Researcher: The target is acyl carrier protein from Sphingobium, possibly one domain of it. The binder is a nanobody, and both chains are numbered straight through from their first residue.
Target sequence: MARGGDIGMADVAALFADVFGIPAETVESATSADDVGTWDSMGHLVLIQTIEERFRITLEMNEMFEIVDAGSALTVLQRHGASGHA
Starting nanobody: QVQLQESGGGLVQPGGSLRLSCAASGFIRDIILMGWFRQAPGKEREFVAASYRIGGRTNYADSVKGRFTISTDNAKNTVYLQMNSLNSGDTAVYYCAALIMTPRPGGRRSLENYWGQGTQVTVSS

In silico complex, binder last:
């Protein structure tokens, strides 16, 4: 896992692999529910919980709405990583 | 295609109550979560409350905790916000928001945020 200020797509790919059971090498910025059959309401909840646990952050509630693909997940993580570990 | 329709806003005295409703309609495969945001004049839009469709997780902004209750009617794709003990700080336009999965051509799916047009809540001081 990258240091807080160095969070990248590899970290998101590992996250998606663990949460959704998809190969990490298939994850790219546009990877979304269309590409991930297990991304339903429960899957989204598990994704949020895993982010908070793995990265030791508390997501703002608007960020739970914001996360709709791997790219938006990365943006949210970087927002917390940059601010939390500067 | 997908529309969110709010209702229930209005003018209320301090200490009073209002109940907001928001119904989602259109071609919907799944609703991930629904909730409420608000925007007072001259301020940024802020989160109020949200509920996941499955798992029962609800979250509230600290400023409304204990006074507001979010609930859902999943059969009607509707979310409610019961607002009690209202004060002048609650005056705002309240927007329904939802993260919704919709069908796309070719059997594909899209996960997107939808917003209602807003309903005014005014608490007279």
């Amino acid at each position: 896992m990258a240091r807080g200020g160095d969070i990248g797509m590899a970290d998101v790919a590992a996250l998606f692999a663990d949460v959704f059971g998809i190969p990490a090498e298939t994850v790219e910025s546009a990877t979304s529910a269309d590409d991930v059959g297990t991304w339903d309401s429960m899957g989204h909840l598990v994704l949020i919980q895993t982010i908070e646990e793995r990265f030791r952050i508390t997501l703002e509630m608007n960020e739970m709405f914001e996360i709709v693909d791997a790219g938006s997940a990365l943006t949210v993580l970087q927002r917390h990583g940059a601010s939390g570990h500067a | 295609q997908v529309q969110l329709q709010e209702s229930g806003g209005g003018l209320v005295q301090p200490g009073g109550s209002l109940r907001l409703s928001c119904a989602a309609s259109g071609f919907i495969r799944d609703i991930i979560l629904m909730g409420w945001f608000r925007q007072a004049p001259g301020k940024e839009r802020e989160f109020v409350a949200a509920s996941y469709r499955i798992g029962g997780r609800t979250n509230y902004a600290d400023s409304v905790k204990g006074r507001f209750t979010i609930s859902t009617d999943n059969a009607k794709n509707t979310v409610y916000l019961q607002m009690n003990s209202l004060n002048s700080g609650d005056t705002a336009v309240y927007y329904c928001a939802a993260l919704i999965m919709t069908p796309r051509p070719g059997g594909r799916r899209s996960l997107e945020n939808y917003w209602g047009q807003g309903t005014q809540v005014t608490v007279s001081s």
Both the structures and the shifts in binding discussed here come from a computational model that scores predicted interfaces; none of it is measured. With the starting design as the running best, how would I32L/R109A change the interaction with the target?

Modeller: It would weaken it, according to the prediction. In the running best, I32 in CDR1 packs against target D40, S41 and H44, and its backbone H-bonds to S41. R109 in CDR3 uses its side chain to H-bond the backbone of target A33 and V36, while its own backbone bonds to D34. L32 keeps the packing but loses the S41 bond. A109 keeps only the backbone link to D34, probably because alanine has no polar group to replace the arginine's bonds. The two changes come together, so neither can be blamed alone. The starting design stays the running best.

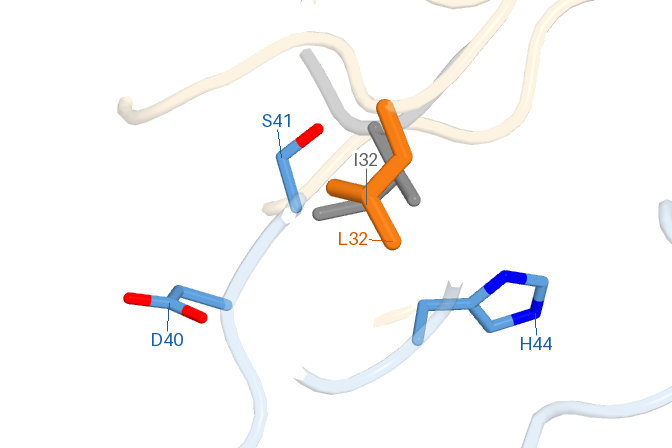
Close-up of I32L with target residues D40, S41 and H44; the old side chain is gray, the new one orange and the target blue. Each close-up shows one of several predicted models, with close polar atoms joined by dashes; the text goes by what most predictions agree on, which may be fewer bonds.

Researcher: Does L33I/A97F reduce binding to the target?

Modeller: Yes, the model expects it to. L33 in CDR1 and A97 in CDR3 both sit against target F65. I33 touches M61 as well as F65, and F97 still meets F65. Elsewhere, binder R104 even gains a salt bridge with target D34, though R57 lets go of L45 and I32 of D40. The contacts don't account for the drop. One possibility is that phenylalanine is too bulky for the space at 97, but this mutant can't separate that from the change at 33. The running best is unchanged.

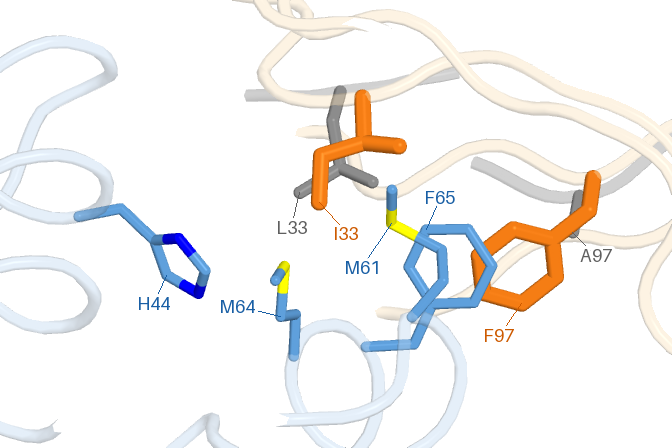
Close-up of L33I and A97F with target residues H44, M61, M64 and F65.

Researcher: Explain whether the A98G/L99Y/L111V variant gains or loses affinity for the target compared with the running best.

Modeller: It loses affinity, and the predicted loss is large. All three residues are in CDR3. In the running best, A98 makes slight contact with target F65, L99 packs against H44 and F65, and L111 covers A33, W39 and V68. For the mutant, the model can't place these residues with any certainty, so there are no new contacts to read. Glycine and valine are smaller than the residues they replace, so lost hydrophobic surface may be part of the problem. The three changes can't be told apart here. The running best is still the starting design.

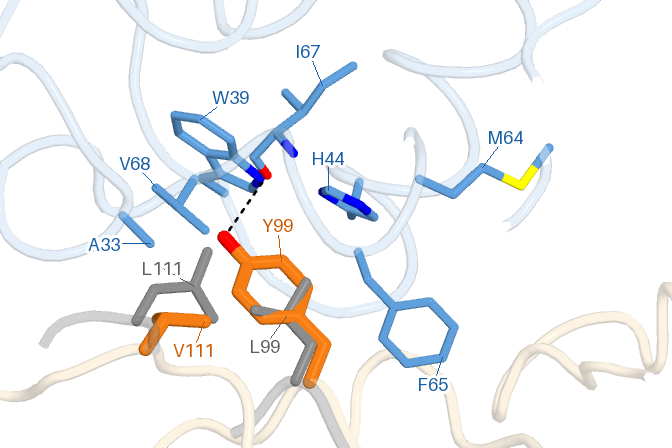
Close-up of L99Y and L111V with target residues A33, W39, H44, M64, F65, I67 and V68.

Researcher: Can you please tell me, is the I31T variant better, worse, or the same as the running best for binding the target?

Modeller: Worse, by prediction. I31 in CDR1 only grazes target S41, and T31 has no lasting contact at all. Around it, D30 picks up an H-bond to S41, and L33 and Y52 reach M64, while I32 loses D40 and R57 loses L45. That exchange looks roughly even, so the contacts don't explain the result. What is certain is that threonine is more polar than isoleucine, which may suit this spot less well. The change is not kept.

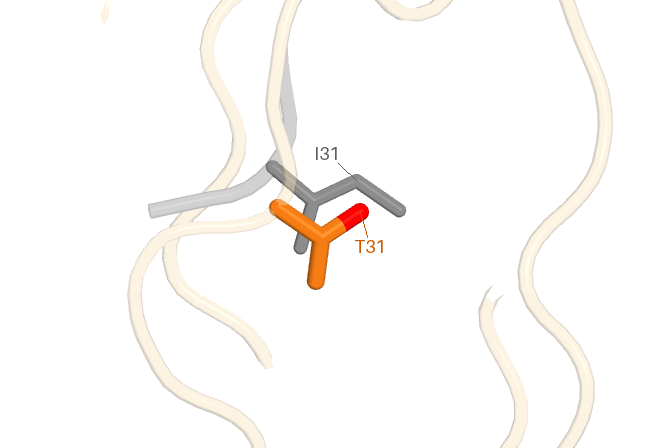
Close-up of I31T, with no target residue close enough to be drawn.

Researcher: If M101F were made, would binding to the target suffer?

Modeller: Yes, binding would be expected to suffer. M101 in CDR3 lightly touches target A33 and W39. F101 makes firmer contact with both and adds D40, so the new side chain itself does well. The losses are in its neighbors: Y52 gives up its H-bond to H44, L111 leaves A33 and I32 leaves D40. Those losses may outweigh the local gain, even though R109 adds a bond to the backbone of W39. The running best stays as it was.

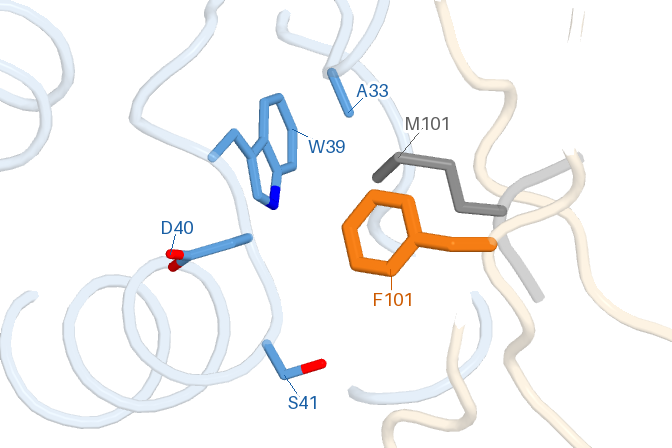
Close-up of M101F with target residues A33, W39, D40 and S41.

Researcher: Any binding benefit from A97L?

Modeller: Yes, a predicted benefit. A97 in CDR3 packs against target F65, and L97 packs against the same residue. No other contact is reported to change, so the likely reason is size: leucine offers more hydrophobic surface to the F65 ring than alanine does. A97L is carried forward, and the running best is now the starting design plus that change.

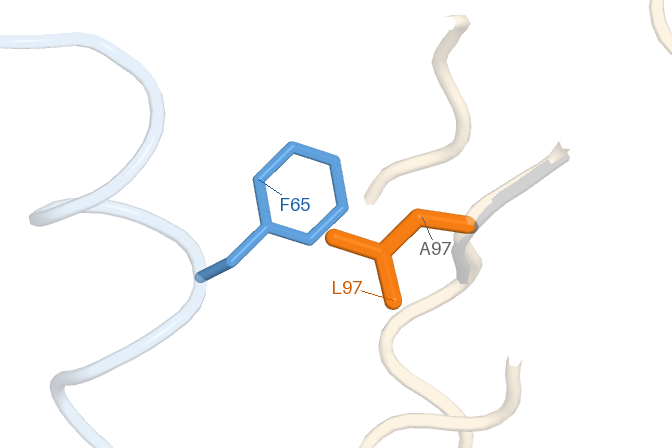
Close-up of A97L with target residue F65.

Researcher: On that background, how would L99Q change the interaction with the target?

Modeller: It would weaken it, the model suggests. L99 packs against target H44 and F65. Q99 still packs against F65 and adds H-bonds to H44 and to the backbone of F65, which looks attractive on paper. But R109 loses its bonds to A33, D34 and V36. A polar side chain is probably also a poorer match than leucine for the hydrophobic surface of F65. L99 stays in the running best.

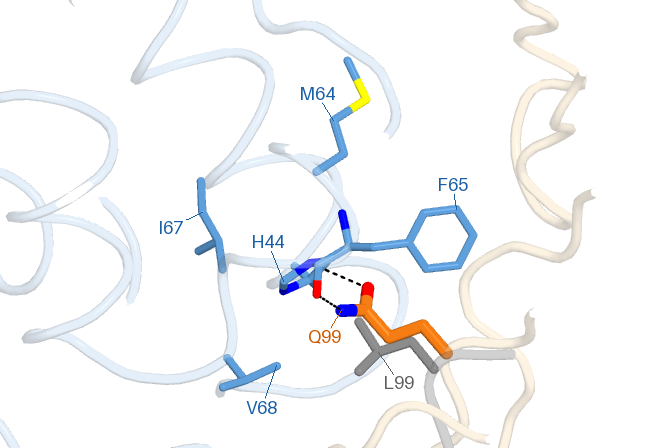
Close-up of L99Q with target residues H44, M64, F65, I67 and V68.

Researcher: Does Y52P/R53H/R109D reduce binding to the target?

Modeller: Yes, and by a wide margin in the prediction. Y52 in CDR2 H-bonds to target H44 and packs against H44 and L45; P52 keeps only L45. Position 53, also in CDR2, has no steady contact before or after. At 109, the arginine's side-chain bonds to the backbone of A33 and V36 vanish, and D109 keeps just a backbone link to D34. Putting a negative aspartate near the target's own D34 is likely unfavorable. Still, the three changes arrive together, so the damage can't be divided among them. None is adopted.

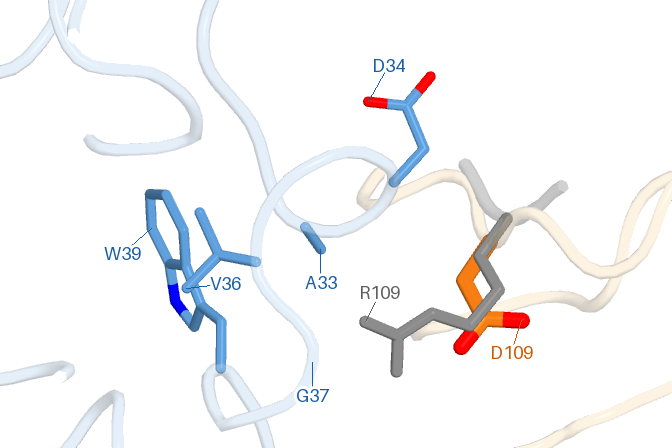
Close-up of R109D with target residues A33, D34, V36, G37 and W39.

Researcher: Explain whether the R109Q variant gains or loses affinity for the target compared with the running best.

Modeller: Neither; affinity is predicted to be conserved. R109 bonds through its side chain to the backbone of target A33 and V36. Q109 keeps the A33 bond, packs against that residue too, and retains the backbone H-bond to D34. Only V36 is lost. Glutamine is uncharged but still polar enough to H-bond, which may be why little changes. With no gain to bank, R109 stays in the running best.

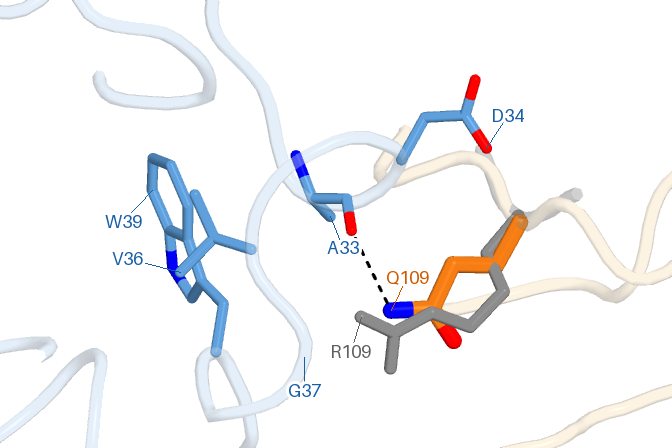
Close-up of R109Q with target residues A33, D34, V36, G37 and W39.

Researcher: Can you please tell me, is the S110N variant better, worse, or the same as the running best for binding the target?

Modeller: The same, as far as the model can tell. S110 in CDR3 has no steady contact with the target, and neither does N110. A swap between two polar residues that both miss the target would be expected to matter little. The running best keeps S110.

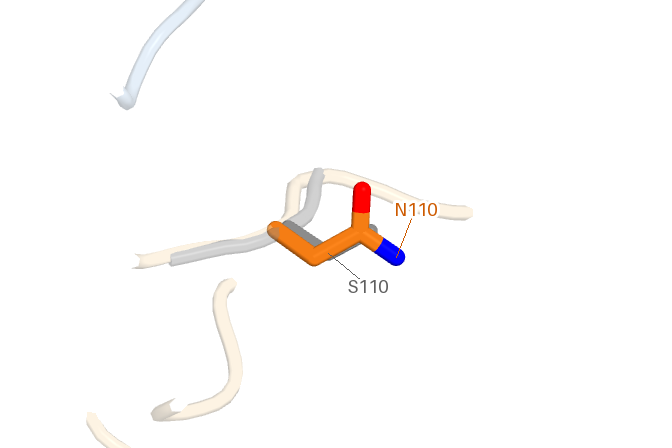
Close-up of S110N, with no target residue close enough to be drawn.

Researcher: If I54M were made, would binding to the target suffer?

Modeller: No, it would hold steady in the prediction. I54 in CDR2 packs against target S41 and M42, and M54 keeps S41 but drops M42. Both side chains are hydrophobic and of similar size, which probably explains why the swap is tolerated. The running best keeps I54.

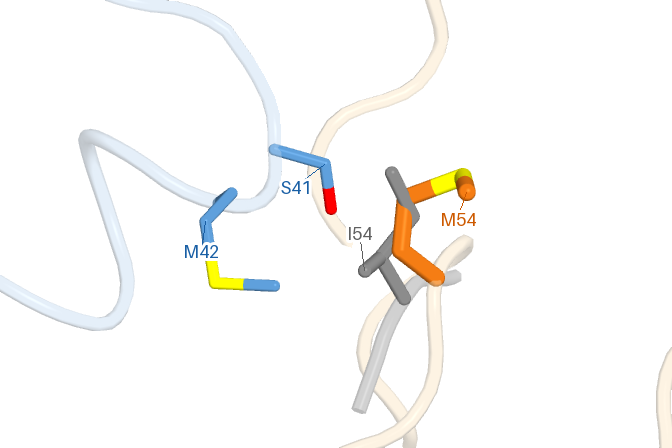
Close-up of I54M with target residues S41 and M42.

Researcher: Any binding benefit from M101F/R109Q/S110N?

Modeller: Yes, a benefit is predicted. M101 packs against target A33 alone, while F101 spreads over A33, W39, D40 and S41. Q109 loses the arginine's side-chain bonds but keeps a backbone-to-backbone link with D34. N110, unlike S110, now H-bonds to S32 and packs against D34. Binder R104 also moves against D34. The larger aromatic surface at 101 may help, but M101F alone was predicted to be worse on the starting design, and the other two were neutral alone. The gain therefore belongs to the combination. All three changes join A97L in the running best.

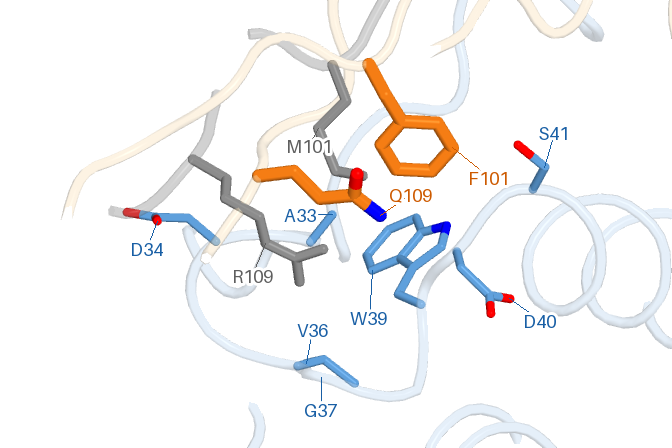
Close-up of R109Q and M101F with target residues A33, D34, V36, G37, W39, D40 and S41.

Researcher: With those four changes in place, how would Y52G/N59Q change the interaction with the target?

Modeller: It would strengthen it, by prediction. Both residues are in CDR2. Y52 now packs only against target L45, and G52 makes little more than passing contact with M61. N59 packs against M61, whereas Q59 H-bonds to E60 and to the backbone of M61 and packs against both. R57 also forms a salt bridge with target E52, a natural pairing of opposite charges. Glutamine's extra length may be what lets it reach E60, but the mutant doesn't show how much each change contributes. Both are carried forward.

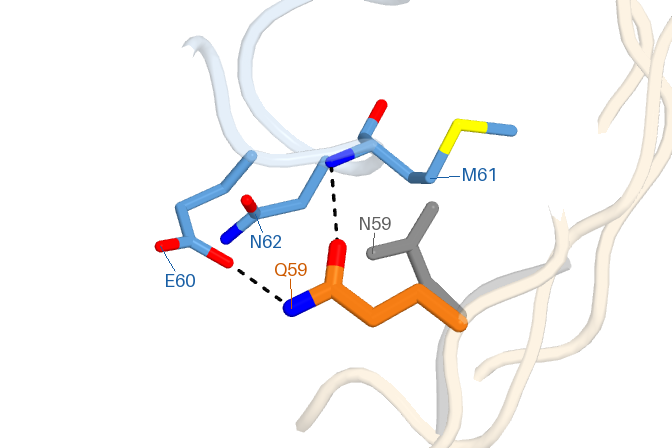
Close-up of N59Q with target residues E60, M61 and N62, the old binder being laid onto the new pose.

Researcher: Does G35A/R104E reduce binding to the target?

Modeller: Yes, it is predicted to reduce it severely. G35 in CDR1 lies at the edge of target F65, and A35 packs against it. R104 in CDR3 forms a salt bridge with target D34; E104 has no steady contact. F37 and A50 also lose F65, and N110 loses S32. Replacing a positive charge with a negative one opposite D34 would be expected to turn attraction into repulsion. G35A could contribute too, since the two are not tested apart. The running best is unchanged.

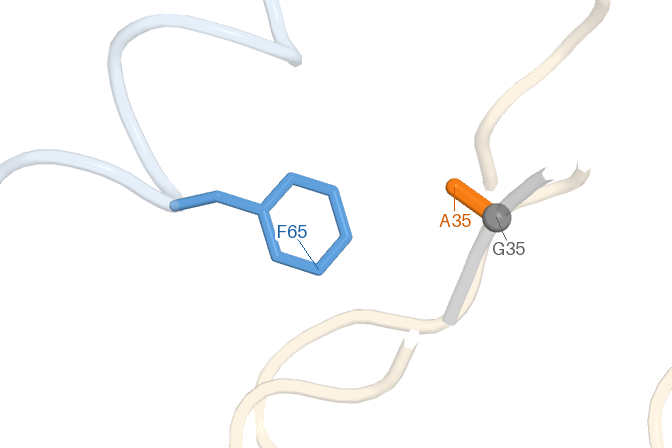
Close-up of G35A with target residue F65.

Researcher: Explain whether the I32Y variant gains or loses affinity for the target compared with the running best.

Modeller: Neither; the model sees affinity as conserved. I32 now packs against target S41 only. Y32 turns to H44 and L45 instead, and I54 takes up contact with S41. Against that, N110 loses its H-bonds to S32 and to the backbone of D34. The new aromatic contacts may roughly pay for those lost bonds. I32 remains in the running best.

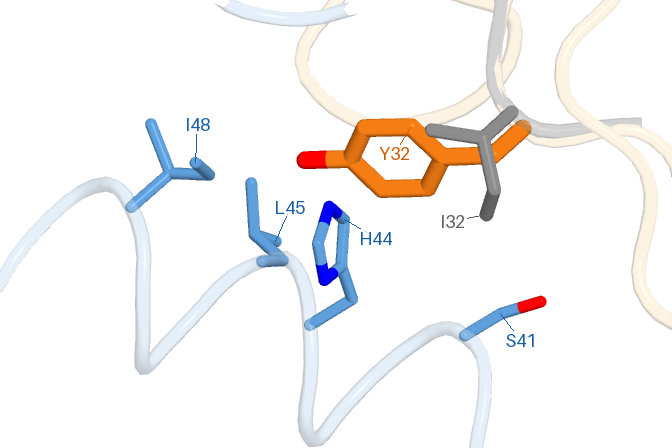
Close-up of I32Y with target residues S41, H44, L45 and I48.

Researcher: Can you please tell me, is the L33I/R53H variant better, worse, or the same as the running best for binding the target?

Modeller: The same, by prediction. L33 packs against target M61, M64 and F65, and I33 meets the same three. Position 53 again has no steady contact with either residue. N110 loses its contacts with S32 and D34, while Q59 gains a bond to the backbone of N62 and L111 reaches W39. Leucine and isoleucine are equally large and both hydrophobic, which fits the small effect. The running best stands.

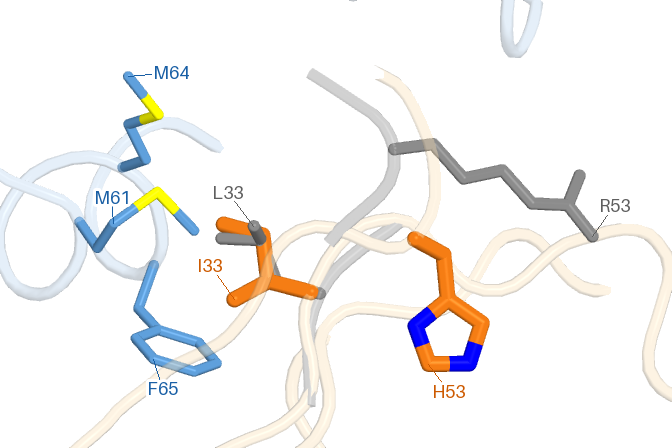
Close-up of L33I and R53H with target residues M61, M64 and F65.

Researcher: If L111F were made, would binding to the target suffer?

Modeller: Yes, it is expected to suffer. L111 in CDR3 packs against target H44, and F111 covers A33, W39, H44 and V68. Despite that broader contact, Q109 loses its backbone link to D34 and its packing on D40, and N110 loses its bond to S32. The bulkier ring may be disturbing its neighbors in the loop. L111 stays.

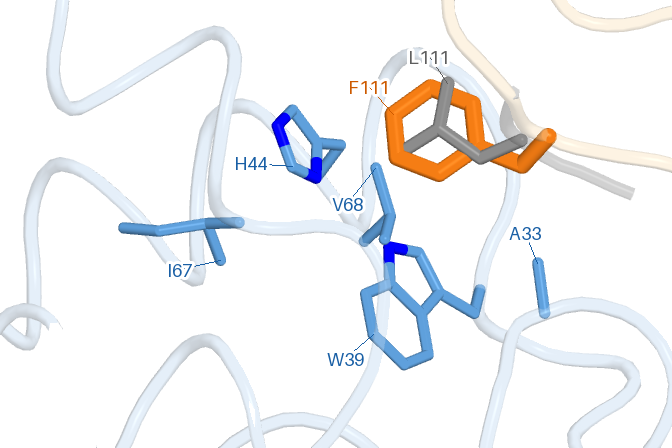
Close-up of L111F with target residues A33, W39, H44, I67 and V68.

Researcher: Any binding benefit from A50G/I54L/R104N?

Modeller: No benefit and no harm, in the model's estimate. A50 in CDR2 packs against target M61 and F65, while G50 only skims M61. I54 touches L45 and I48; L54 keeps L45. R104's salt bridge with D34 becomes an H-bond from N104. Asparagine has no charge but can still bond to D34, which may limit the cost. As a group the changes balance out, and the running best is kept.

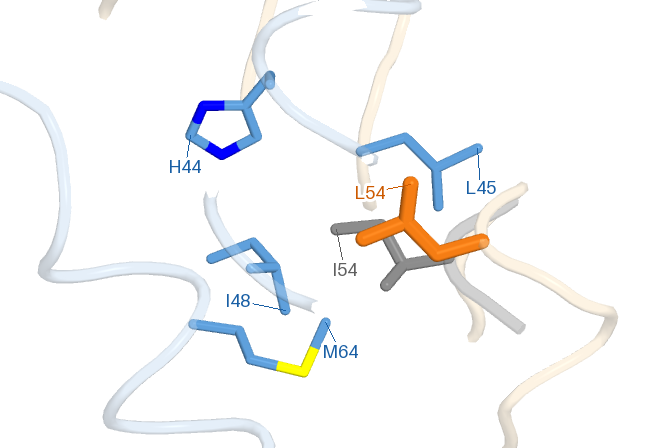
Close-up of I54L with target residues H44, L45, I48 and M64.

Researcher: So which design finishes on top?

Modeller: The one carrying Y52G/N59Q/A97L/M101F/R109Q/S110N, with a large predicted improvement over the starting design.
Final nanobody: QVQLQESGGGLVQPGGSLRLSCAASGFIRDIILMGWFRQAPGKEREFVAASGRIGGRTQYADSVKGRFTISTDNAKNTVYLQMNSLNSGDTAVYYCLALIFTPRPGGRQNLENYWGQGTQVTVSS

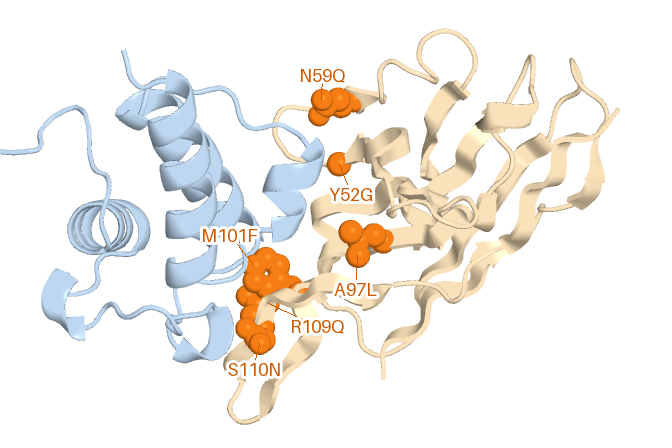
The whole final complex, with the target in pale blue, the binder in pale orange and the side chains that differ from the start as orange spheres.

Researcher: What does this target want from a binder?

Modeller: First, the predictions favor hydrophobic side chains around target F65, M61 and M64. Binder L33, F37, F47, A50, L97 and L99 fill that role. Leucine at 97 is the clearest single gain. Phenylalanine there appeared only in a losing pair, so its fault is unproven. At 99, glutamine is predicted to cost binding even though it forms new H-bonds.

Second, they favor positive charge facing the target's acidic residues: R104 and R108 pair with D34, and R57 with E52. Avoid negative charge near D34. Both mutants that placed one there, at 104 or 109, fell far, though each carried other changes. Asparagine at 104 was tolerated within a neutral group.

Third, polar side chains suit the rim. Q59 reaches E60 and the backbone of M61, and N110 reaches S32 and D34. Position 109 accepts arginine or glutamine, while alanine there was seen only in a losing pair.

Some positions are forgiving: 54 takes several hydrophobic residues, and 32 takes isoleucine or tyrosine. Others are less so. Threonine at 31 and phenylalanine at 111 are each predicted to hurt on their own. F101 depends on its surroundings, losing alone on the starting design but belonging to a winning combination later. The contribution of G52 remains unseparated from that of Q59.

The broader lesson is that a new side chain can gain contacts while its neighbors lose theirs, so judge the whole interface rather than one residue.